The target is antibiotic biosynthesis monooxygenase from Actinomycetes.

Target sequence: MAFIQIIDYRTDCPEEVDRVLTEWINASAGRRTATRTRVCRDRDDPTHYMEILEFDSYDDAVVNSELTMTNATHEAFVPLCTEGPHFINLDVMRDESW

Starting antibody Fv, numbered sequentially along its heavy (H:) and light (L:) chains: VH: QVQLQESGPGLVKPSETLSLTCTVSGFSVSIASWHWVRQAPGKGLEWLGVIFADEDTIYNTPFTSRLTISVDTSKNQFSLKLSSVTAADTAVYYCARLDGLGGTHWGQGTLVTVSS VL: EIVLTQSPDFQSVTPKEKVTITCRASQSVYYLLHWYQQKPDQSPKLLIKHAKTLASGIPSRFSGSGSGTDFTLTINSLEAEDAATYYCQQDLSLPWTFGQGTKLEIK

Predicted structure:
């Protein structure tokens, strides 16, 4: 069953957050299980962001979250947030494509 | 219903290697990170190290030269080896899964005494 | 290494009293502070996750508060079964560390 993790956070330093994500993307190549990520900014609050990660399964999401470089990324990311990160873990119940 | 259970000798001689195994049930050992924590009699909890899902390890600084944590996926187990033990290594040893998507789980703990 | 210092080390308490235990971190751990209960000859049991979130199955008389460097565990109406040692723990940065513990005894 496909799985989505949302990382909900606020930051005053989105460029630093972007660098941390880029470092994770490079370090996790060949080992990450995330199939897609999108970083979104709240249109009504420019300090508020959501990163939407897609996985083929819950088990894949667990593996991804517990890789060594993912742990290192989390340690670097938390200090950059004025709120969160908060993790929302979602089973995909319906999936439509046009 | 993840369960963790430590096993291994309760008595180890000084200078030898302490070896423990944690058997995991209800969850695959290969998809998560796993921790060892110990507690000397009458003392607090001491984090020893972790093995990540990619099998990299990080050990607490005092143990970097003596500690090895490894995974055996065929038995759904992970293990601890602590070399060159002394009486200071006498403790209850816990295996644990700490704070992740799969939740927090501790083994029952096993007392290891280092004595001649 | 992030040092967690608990206060008090020991407290003798009467049932139904309110009990407060504090944990101070040597540097900010943000909200990444957890509380465990440990009874004699048992493994630690998670009480509070992320400073204030009650773990599954934990009675509502337990609560947590704080962020950054100063955290509090509160037991609003102590029951006899709450006699135990309590530990705070941080998982912001490896090595993960625990406070030295606070032992509660029933009078």
């Amino acid at each position: 069953m496909a799985f989505i993790q949302i990382i909900d956070y606020r930051t005053d330093c989105p460029e630093e957050v972007d660098r941390v994500l880029t470092e994770w993307i490079n370090a996790s190549a060949g080992r990450r299980t995330a199939t897609r990520t999108r970083v979104c900014r709240d249109r009504d609050d420019p300090t508020h962001y959501m990163e939407i990660l897609e996985f083929d399964s819950y088990d894949d999401a667990v593996v991804n979250s517990e890789l060594t470089m993912t742990n290192a990324t989390h340690e670097a990311f938390v200090p950059l947030c004025t709120e969160g990160p908060h993790f929302i873990n979602l089973d995909v119940m319906r999936d439509e494509s046009w | 219903q993840v369960q963790l259970q430590e096993s291994g000798p309760g008595l180890v001689k000084p200078s030898e290697t302490l070896s423990l195994t944690c058997t995991v049930s209800g969850f695959s050992v290969s998809i998560a990170s796993w921790h060892w924590v110990r507690q000397a009699p009458g003392k607090g909890l001491e984090w020893l190290g972790v093995i990540f899902a990619d099998e990299d390890t990080i050990y607490n600084t005092p143990f970097t030269s003596r500690l090895t944590i490894s995974v055996d996926t065929s038995k759904n187990q992970f293990s601890l080896k602590l070399s060159s033990v002394t009486a200071a290594d006498t403790a209850v040893y816990y295996c644990a899964r700490l704070d992740g998507l799969g939740g927090t789980h501790w083994g029952q703990g096993t007392l290891v005494t280092v004595s001649s | 290494e992030i040092v967690l210092t608990q206060s008090p080390d020991f407290q003798s308490v009467t049932p139904k009293e309110k009990v407060t235990i504090t944990c101070r971190a040597s540097q900010s751990v943000y909200y990444l502070l957890h509380w465990y209960q440990q009874k004699p000859d048992q493994s630690p049991k998670l009480l509070i996750k992320h400073a204030k979130t009650l773990a599954s199955g934990i009675p509502s008389r337990f609560s947590g508060s704080g962020s950054g460097t100063d955290f509090t565990l509160t037991i609003n109406s102590l029951e006899a079964e709450d006699a135990a040692t309590y530990y705070c723990q941080q998982d912001l940065s490896l090595p993960w560390t625990f406070g030295q513990g606070t032992k509660l005894e029933i009078k």

All structures here are computed models, and the binding outcomes are predicted from them rather than measured.

## Design 1

What does H:Leu101→Thr/L:Tyr31→Leu/L:Leu94→Tyr do to the starting antibody? The design ranks far lower. Originally, H:Leu101 in CDR-H3 nestles among target Tyr58, Ala61, Val62 and Asn89, while L:Tyr31 in CDR-L1 hydrogen-bonds to the target's Pro85 backbone. Threonine offers less nonpolar surface and leucine has no hydroxyl, but the variant cannot be placed reliably, so the cause is uncertain.

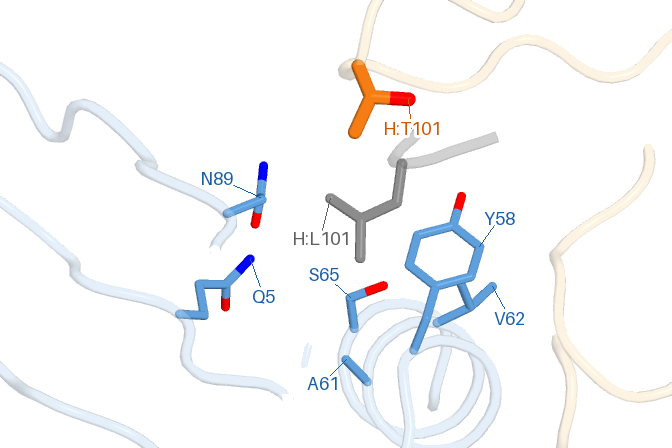
H:Leu101→Thr overlaid on the earlier pose, with the old side chain gray, the new one orange and target residues, including Tyr58 and Val62, blue. Each close-up shows one of several predicted models, with close polar atoms joined by dashes; the text follows the consensus of the predictions, so the two can differ.

## Design 2

How does H:Ala53→Tyr fare in CDR-H2? It is predicted to diminish binding sharply. The alanine lies against target Val63 and Glu66, making a backbone-to-backbone hydrogen bond with the latter. Tyrosine yields no trustworthy complex, suggesting that so close an approach leaves little room for a ring.

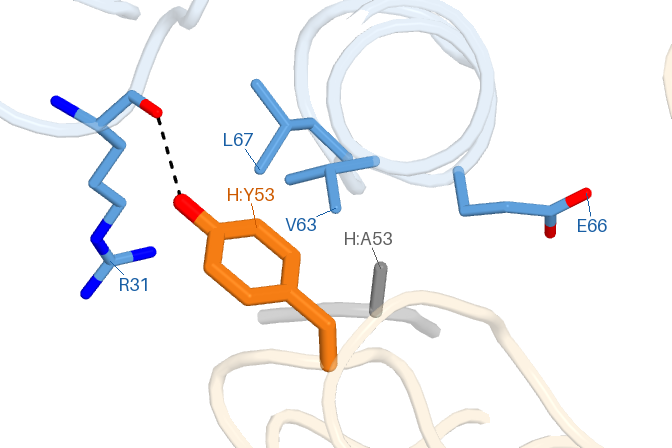
H:Ala53→Tyr beside target Val63 and Glu66.

## Design 3

What follows from H:Ser33→Arg/H:Arg97→Asn/L:Leu92→His? This design ranks lower. In CDR-H1, arginine trades serine's hydrogen bonds to target Glu66 for a salt bridge and also bonds to target Asn71, while the Glu66 salt bridge from H:Arg97 in CDR-H3 disappears. L:His92 meets target Glu75 and Pro79 instead of Val78. A relocated positive charge may not replace the original network around Glu66.

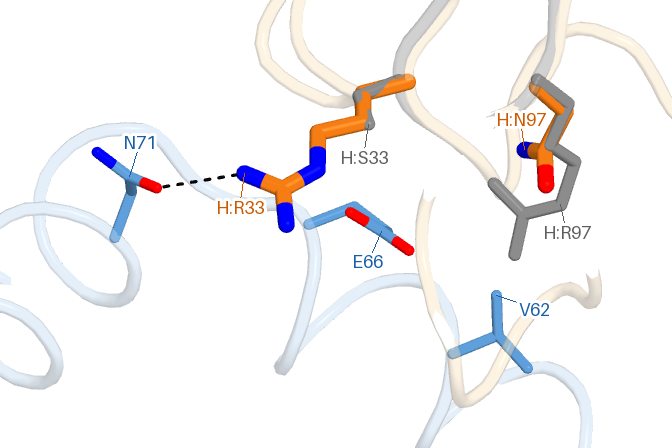
H:Ser33→Arg/H:Arg97→Asn with target Glu66 and Asn71.

## Design 4

What about L:Leu94→Tyr alone? By the model, the antibody is much less likely to bind. This CDR-L3 leucine only grazes target Asn71 and Glu75, yet tyrosine leaves no convincing binding mode. Such sparse contacts do not explain the drop, but this substitution could by itself account for Design 1.

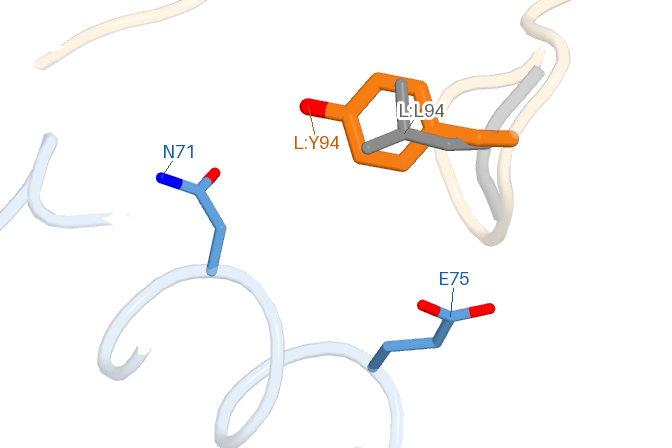
L:Leu94→Tyr near target Asn71 and Glu75.

## Design 5

Where does H:Asp54→Ser/H:Arg97→Ser/L:Leu94→Asp rank? Far lower than the parent sequence, and its placement is unresolved. The serines cannot keep two salt bridges, from H:Asp54 in CDR-H2 to target Arg31 and from H:Arg97 to target Glu66. The sensitive L:Leu94 changes too, so the blame cannot be divided.

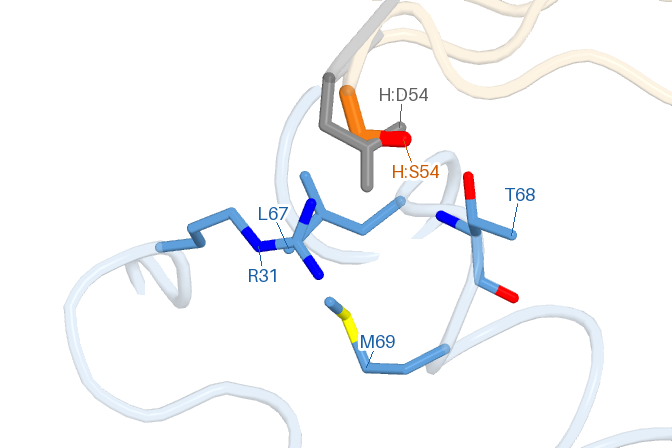
H:Asp54→Ser overlaid on the earlier pose, near target Arg31 and Thr68.

## Design 6

Does H:Ala53→Asn/H:Leu101→Pro/L:Tyr30→Lys help or hurt? It is predicted to be very harmful, and no dependable complex emerges. Proline may distort the backbone through which H:Leu101 bonds to target Tyr58. Asparagine could crowd the snug H:Ala53 site, and lysine removes a CDR-L1 ring from target Val78 and Pro79.

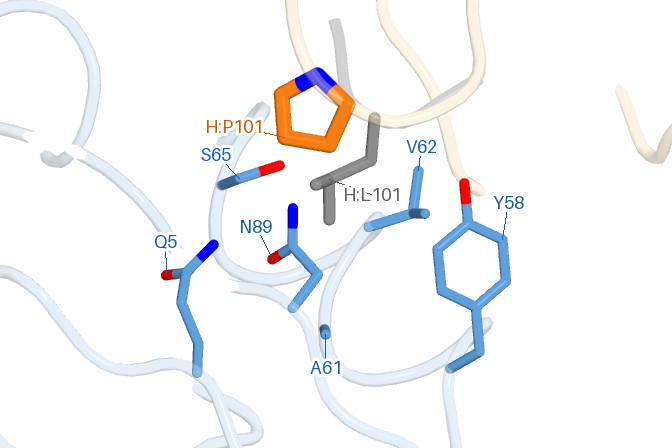
H:Leu101→Pro among target Tyr58, Ala61 and Val62.

## Design 7

How does L:Leu94→Asp do by itself? It ranks much lower. Where leucine brushed the target, aspartate puts a negative charge near target Glu75. Repulsion may contribute, but neutral tyrosine also fares badly, so leucine's size and shape may matter more generally.

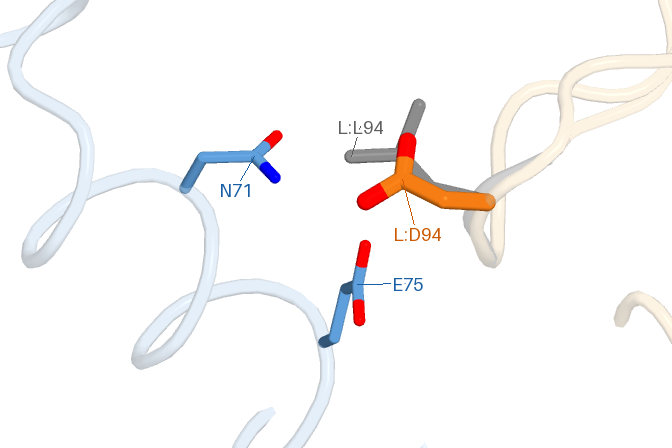
L:Leu94→Asp beside target Asn71 and Glu75.

## Design 8

What happens with H:Ala32→Leu/L:Ser93→Gly/L:Leu94→Tyr? Predicted binding falls steeply. H:Ala32 in CDR-H1 skims target Val62 and Glu66, and L:Ser93 in CDR-L3 skims target Glu75; the new contacts cannot be determined. These two substitutions evidently fail to rescue L:Tyr94.

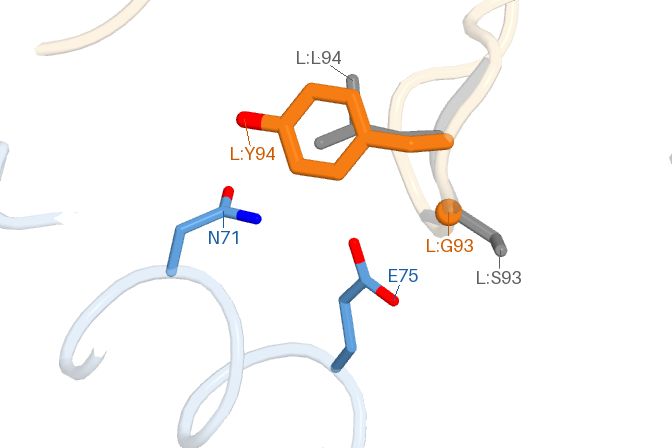
L:Ser93→Gly/L:Leu94→Tyr overlaid on the earlier pose, by target Asn71 and Glu75.

## Design 9

What is the effect of H:Trp34→Val in CDR-H1? It is predicted to boost binding, and this design becomes the parent sequence. Neither residue keeps a contact with the target, so the interface offers no direct explanation. The smaller side chain might let neighboring loops settle differently.

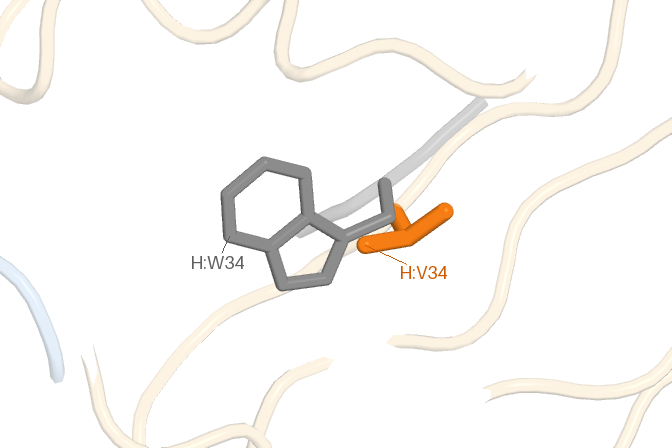
H:Trp34→Val, with no target residue close enough to draw.

## Design 10

How does H:Ile31→Tyr, in the same loop, compare? It ranks lower than the new parent sequence. Both side chains rest on target Val63, while H:Asp99 loses its contact with target Glu66. The cause is unclear, though a compact aliphatic group may fit against valine better than a phenol does.

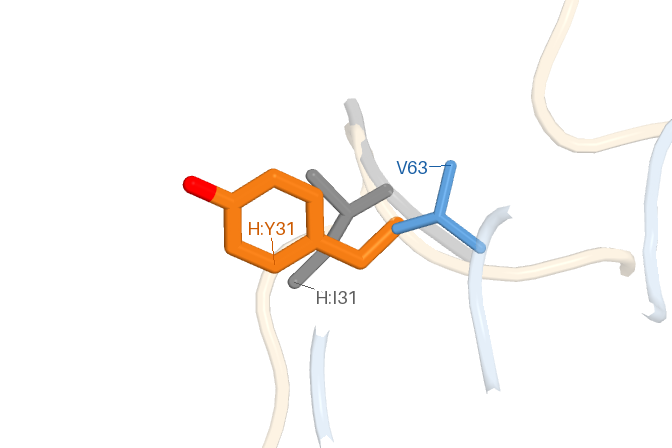
H:Ile31→Tyr next to target Val63.

## Design 11

What comes of L:Tyr30→Leu/L:Tyr31→Leu/L:Ser93→Tyr? The model finds binding far less likely and settles on no clear arrangement. The two CDR-L1 tyrosines cover target Val78, Pro79, Gly84 and Pro85. Aromatic rings stack well on proline, so leucines may be poor replacements, although added bulk near target Glu75 could also hurt.

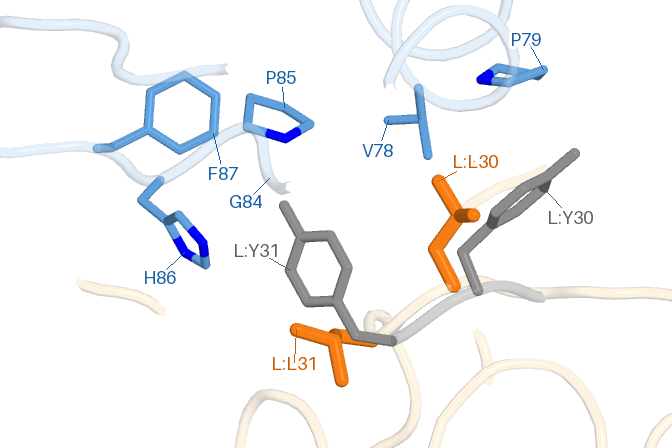
L:Tyr30→Leu/L:Tyr31→Leu overlaid on the earlier pose, with target Val78, Pro79 and Pro85.

## Design 12

How does H:Asp54→Tyr/L:Leu32→Lys/L:Leu92→Tyr turn out? It is predicted to be harmless but no real help, so the parent sequence stays. H:Tyr54 touches target Arg31 and Leu67 but gives up the salt bridge and the hydrogen bonds to target Thr68. L:Lys32 keeps target His74 and loses Val78, while L:Tyr92 gains a hydrogen bond to the target's Glu75 backbone. Gains and losses may cancel.

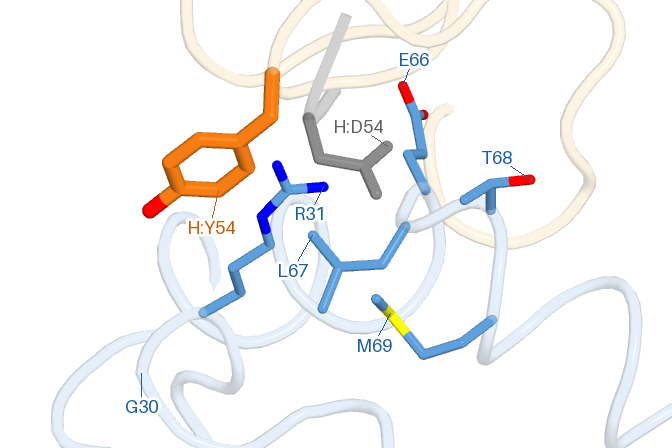
H:Asp54→Tyr with target Arg31, Leu67 and Thr68.

## Design 13

What does H:Ser33→Phe/H:Phe52→Leu/H:Asp54→Ala bring? A much lower rank, with no reliable structure to inspect. The substitutions remove side chains that hydrogen-bond to target Glu66 and Thr68, along with the CDR-H2 ring lying across target Leu67, Thr68 and Asn71. Together they probably disturb too much of one patch.

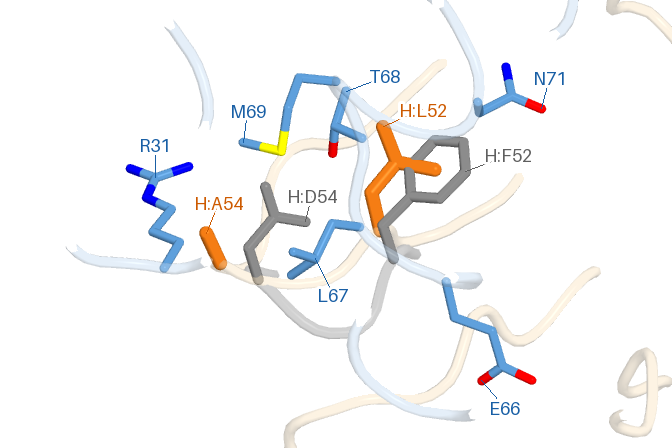
H:Phe52→Leu/H:Asp54→Ala overlaid on the earlier pose, near target Arg31, Thr68 and Asn71.

## Design 14

Where does H:Asp56→Ile/H:Gly102→Val/L:Leu32→Lys land? It ranks higher, and all three substitutions enter the parent sequence. H:Ile56 in CDR-H2 keeps the contact with target Thr68 while shedding a charge. H:Val102 in CDR-H3 presses on target Val62, which glycine hardly reached, and L:Lys32 in CDR-L1 swaps nonpolar contacts for a hydrogen bond to target His74. H:Leu101 loses its backbone bond to target Tyr58. A less negative antibody may suit this acidic target, but no substitution is tested alone.

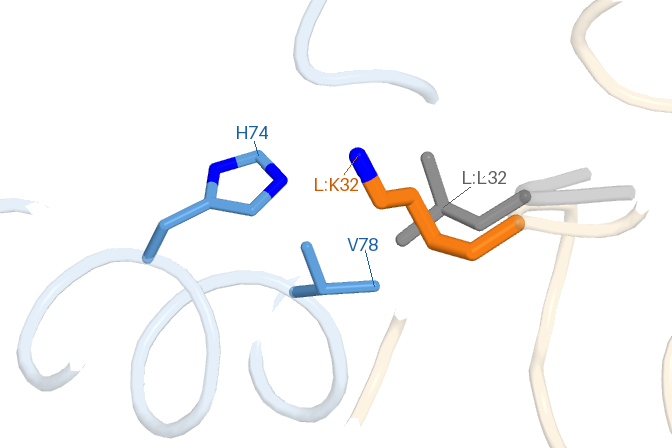
L:Leu32→Lys beside target His74 and Val78.

## Design 15

How does H:Phe52→Gln/H:Val102→Leu/L:Tyr30→Met perform? It is predicted to diminish binding greatly. H:Leu102 reaches more of the target, including Phe3, Tyr58 and Ser65, but the antibody shifts. H:Gln52 and L:Met30 lose the contacts their aromatic predecessors held, and H:Ala53 no longer bonds to target Glu66. Extra packing in one spot apparently cannot offset these losses.

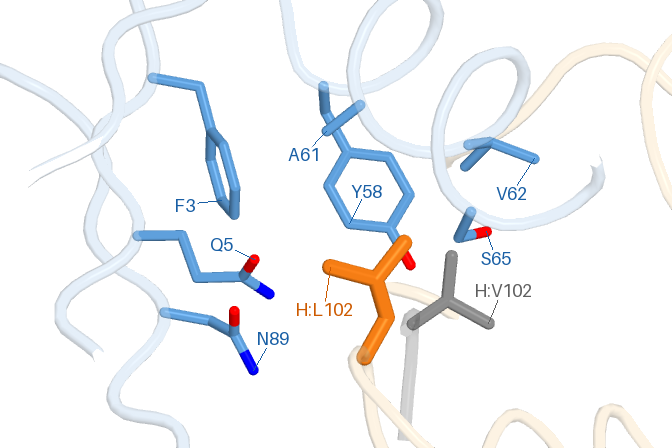
H:Val102→Leu near target Phe3, Tyr58 and Val62, with the old binder overlaid on the new pose.

## Design 16

What results from H:Asp99→Pro/H:Val102→Gly/L:Leu92→Tyr? The combination is predicted to be helpful and becomes the parent sequence. Proline makes no lasting target contact but removes a CDR-H3 negative charge from beside target Glu66. Glycine returns, and H:Leu101 regains its bond to target Tyr58 and reaches Phe3.

In CDR-L3, L:Tyr92 exchanges target Val78 for Glu75 and Pro79, bonding to the Glu75 backbone. L:Tyr31 drops its bond to target Pro85 and replaces L:Lys32 as the hydrogen-bond partner of target His74. Relief of repulsion and the new contacts plausibly share the credit.

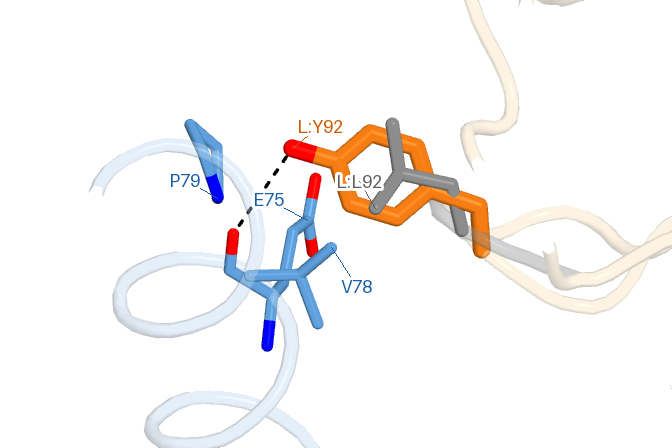
L:Leu92→Tyr with target Glu75, Val78 and Pro79.

## Design 17

What does the model make of H:Leu101→Tyr/L:Tyr31→Phe/L:Tyr92→His? It ranks far lower. H:Tyr101 adds a hydrogen bond to target Gln5 but leaves Phe3, Ala61 and Asn89. The light chain loses both tyrosine hydrogen bonds, to target His74 and Glu75, although L:Lys32 bonds to His74 again. The missing hydroxyls or the altered CDR-H3 fit could be responsible.

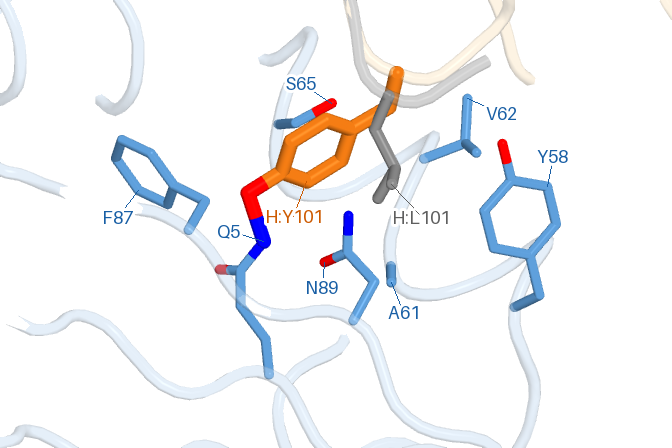
H:Leu101→Tyr among target Gln5, Tyr58, Val62 and Phe87.

## What the target wants

Design 16 is the best overall and ranks far higher than the start. It carries H:Trp34→Val/H:Asp56→Ile/H:Asp99→Pro/L:Leu32→Lys/L:Leu92→Tyr, and its interface is modeled with confidence.

Final sequence: VH: QVQLQESGPGLVKPSETLSLTCTVSGFSVSIASVHWVRQAPGKGLEWLGVIFADEITIYNTPFTSRLTISVDTSKNQFSLKLSSVTAADTAVYYCARLPGLGGTHWGQGTLVTVSS VL: EIVLTQSPDFQSVTPKEKVTITCRASQSVYYKLHWYQQKPDQSPKLLIKHAKTLASGIPSRFSGSGSGTDFTLTINSLEAEDAATYYCQQDYSLPWTFGQGTKLEIK

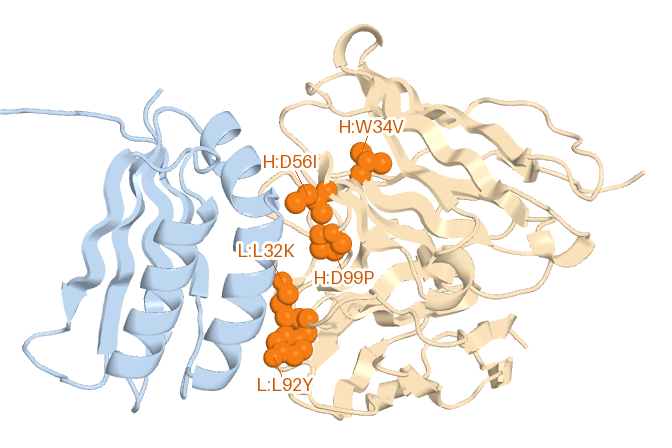
The final complex, with the target pale blue, the binder pale orange and side chains that differ from the start as orange spheres.

The predictions favor surrounding target Glu66 with a small hydrogen-bonding H:Ser33, a compact H:Ala53 and a positive H:Arg97, probably without an acid at H:99. They favor aliphatic H:Ile31 on target Val63, aliphatic H:Leu101 by target Tyr58 and Val62, and aromatic H:Phe52 by target Thr68 and Asn71. H:Asp54 supplies hydrogen bonds to Thr68, though it is replaceable in one combination. Tyrosines at L:30, L:31 and L:92 suit the target stretch from His74 to Pro85, offering rings for packing and hydroxyls for bonding.

Many of these preferences are inferred from combined substitutions. The clearest predicted lessons come from single ones: prefer valine to tryptophan at H:34, avoid tyrosine at H:31 and H:53, and avoid both tyrosine and aspartate in place of L:Leu94, however little it touches the target.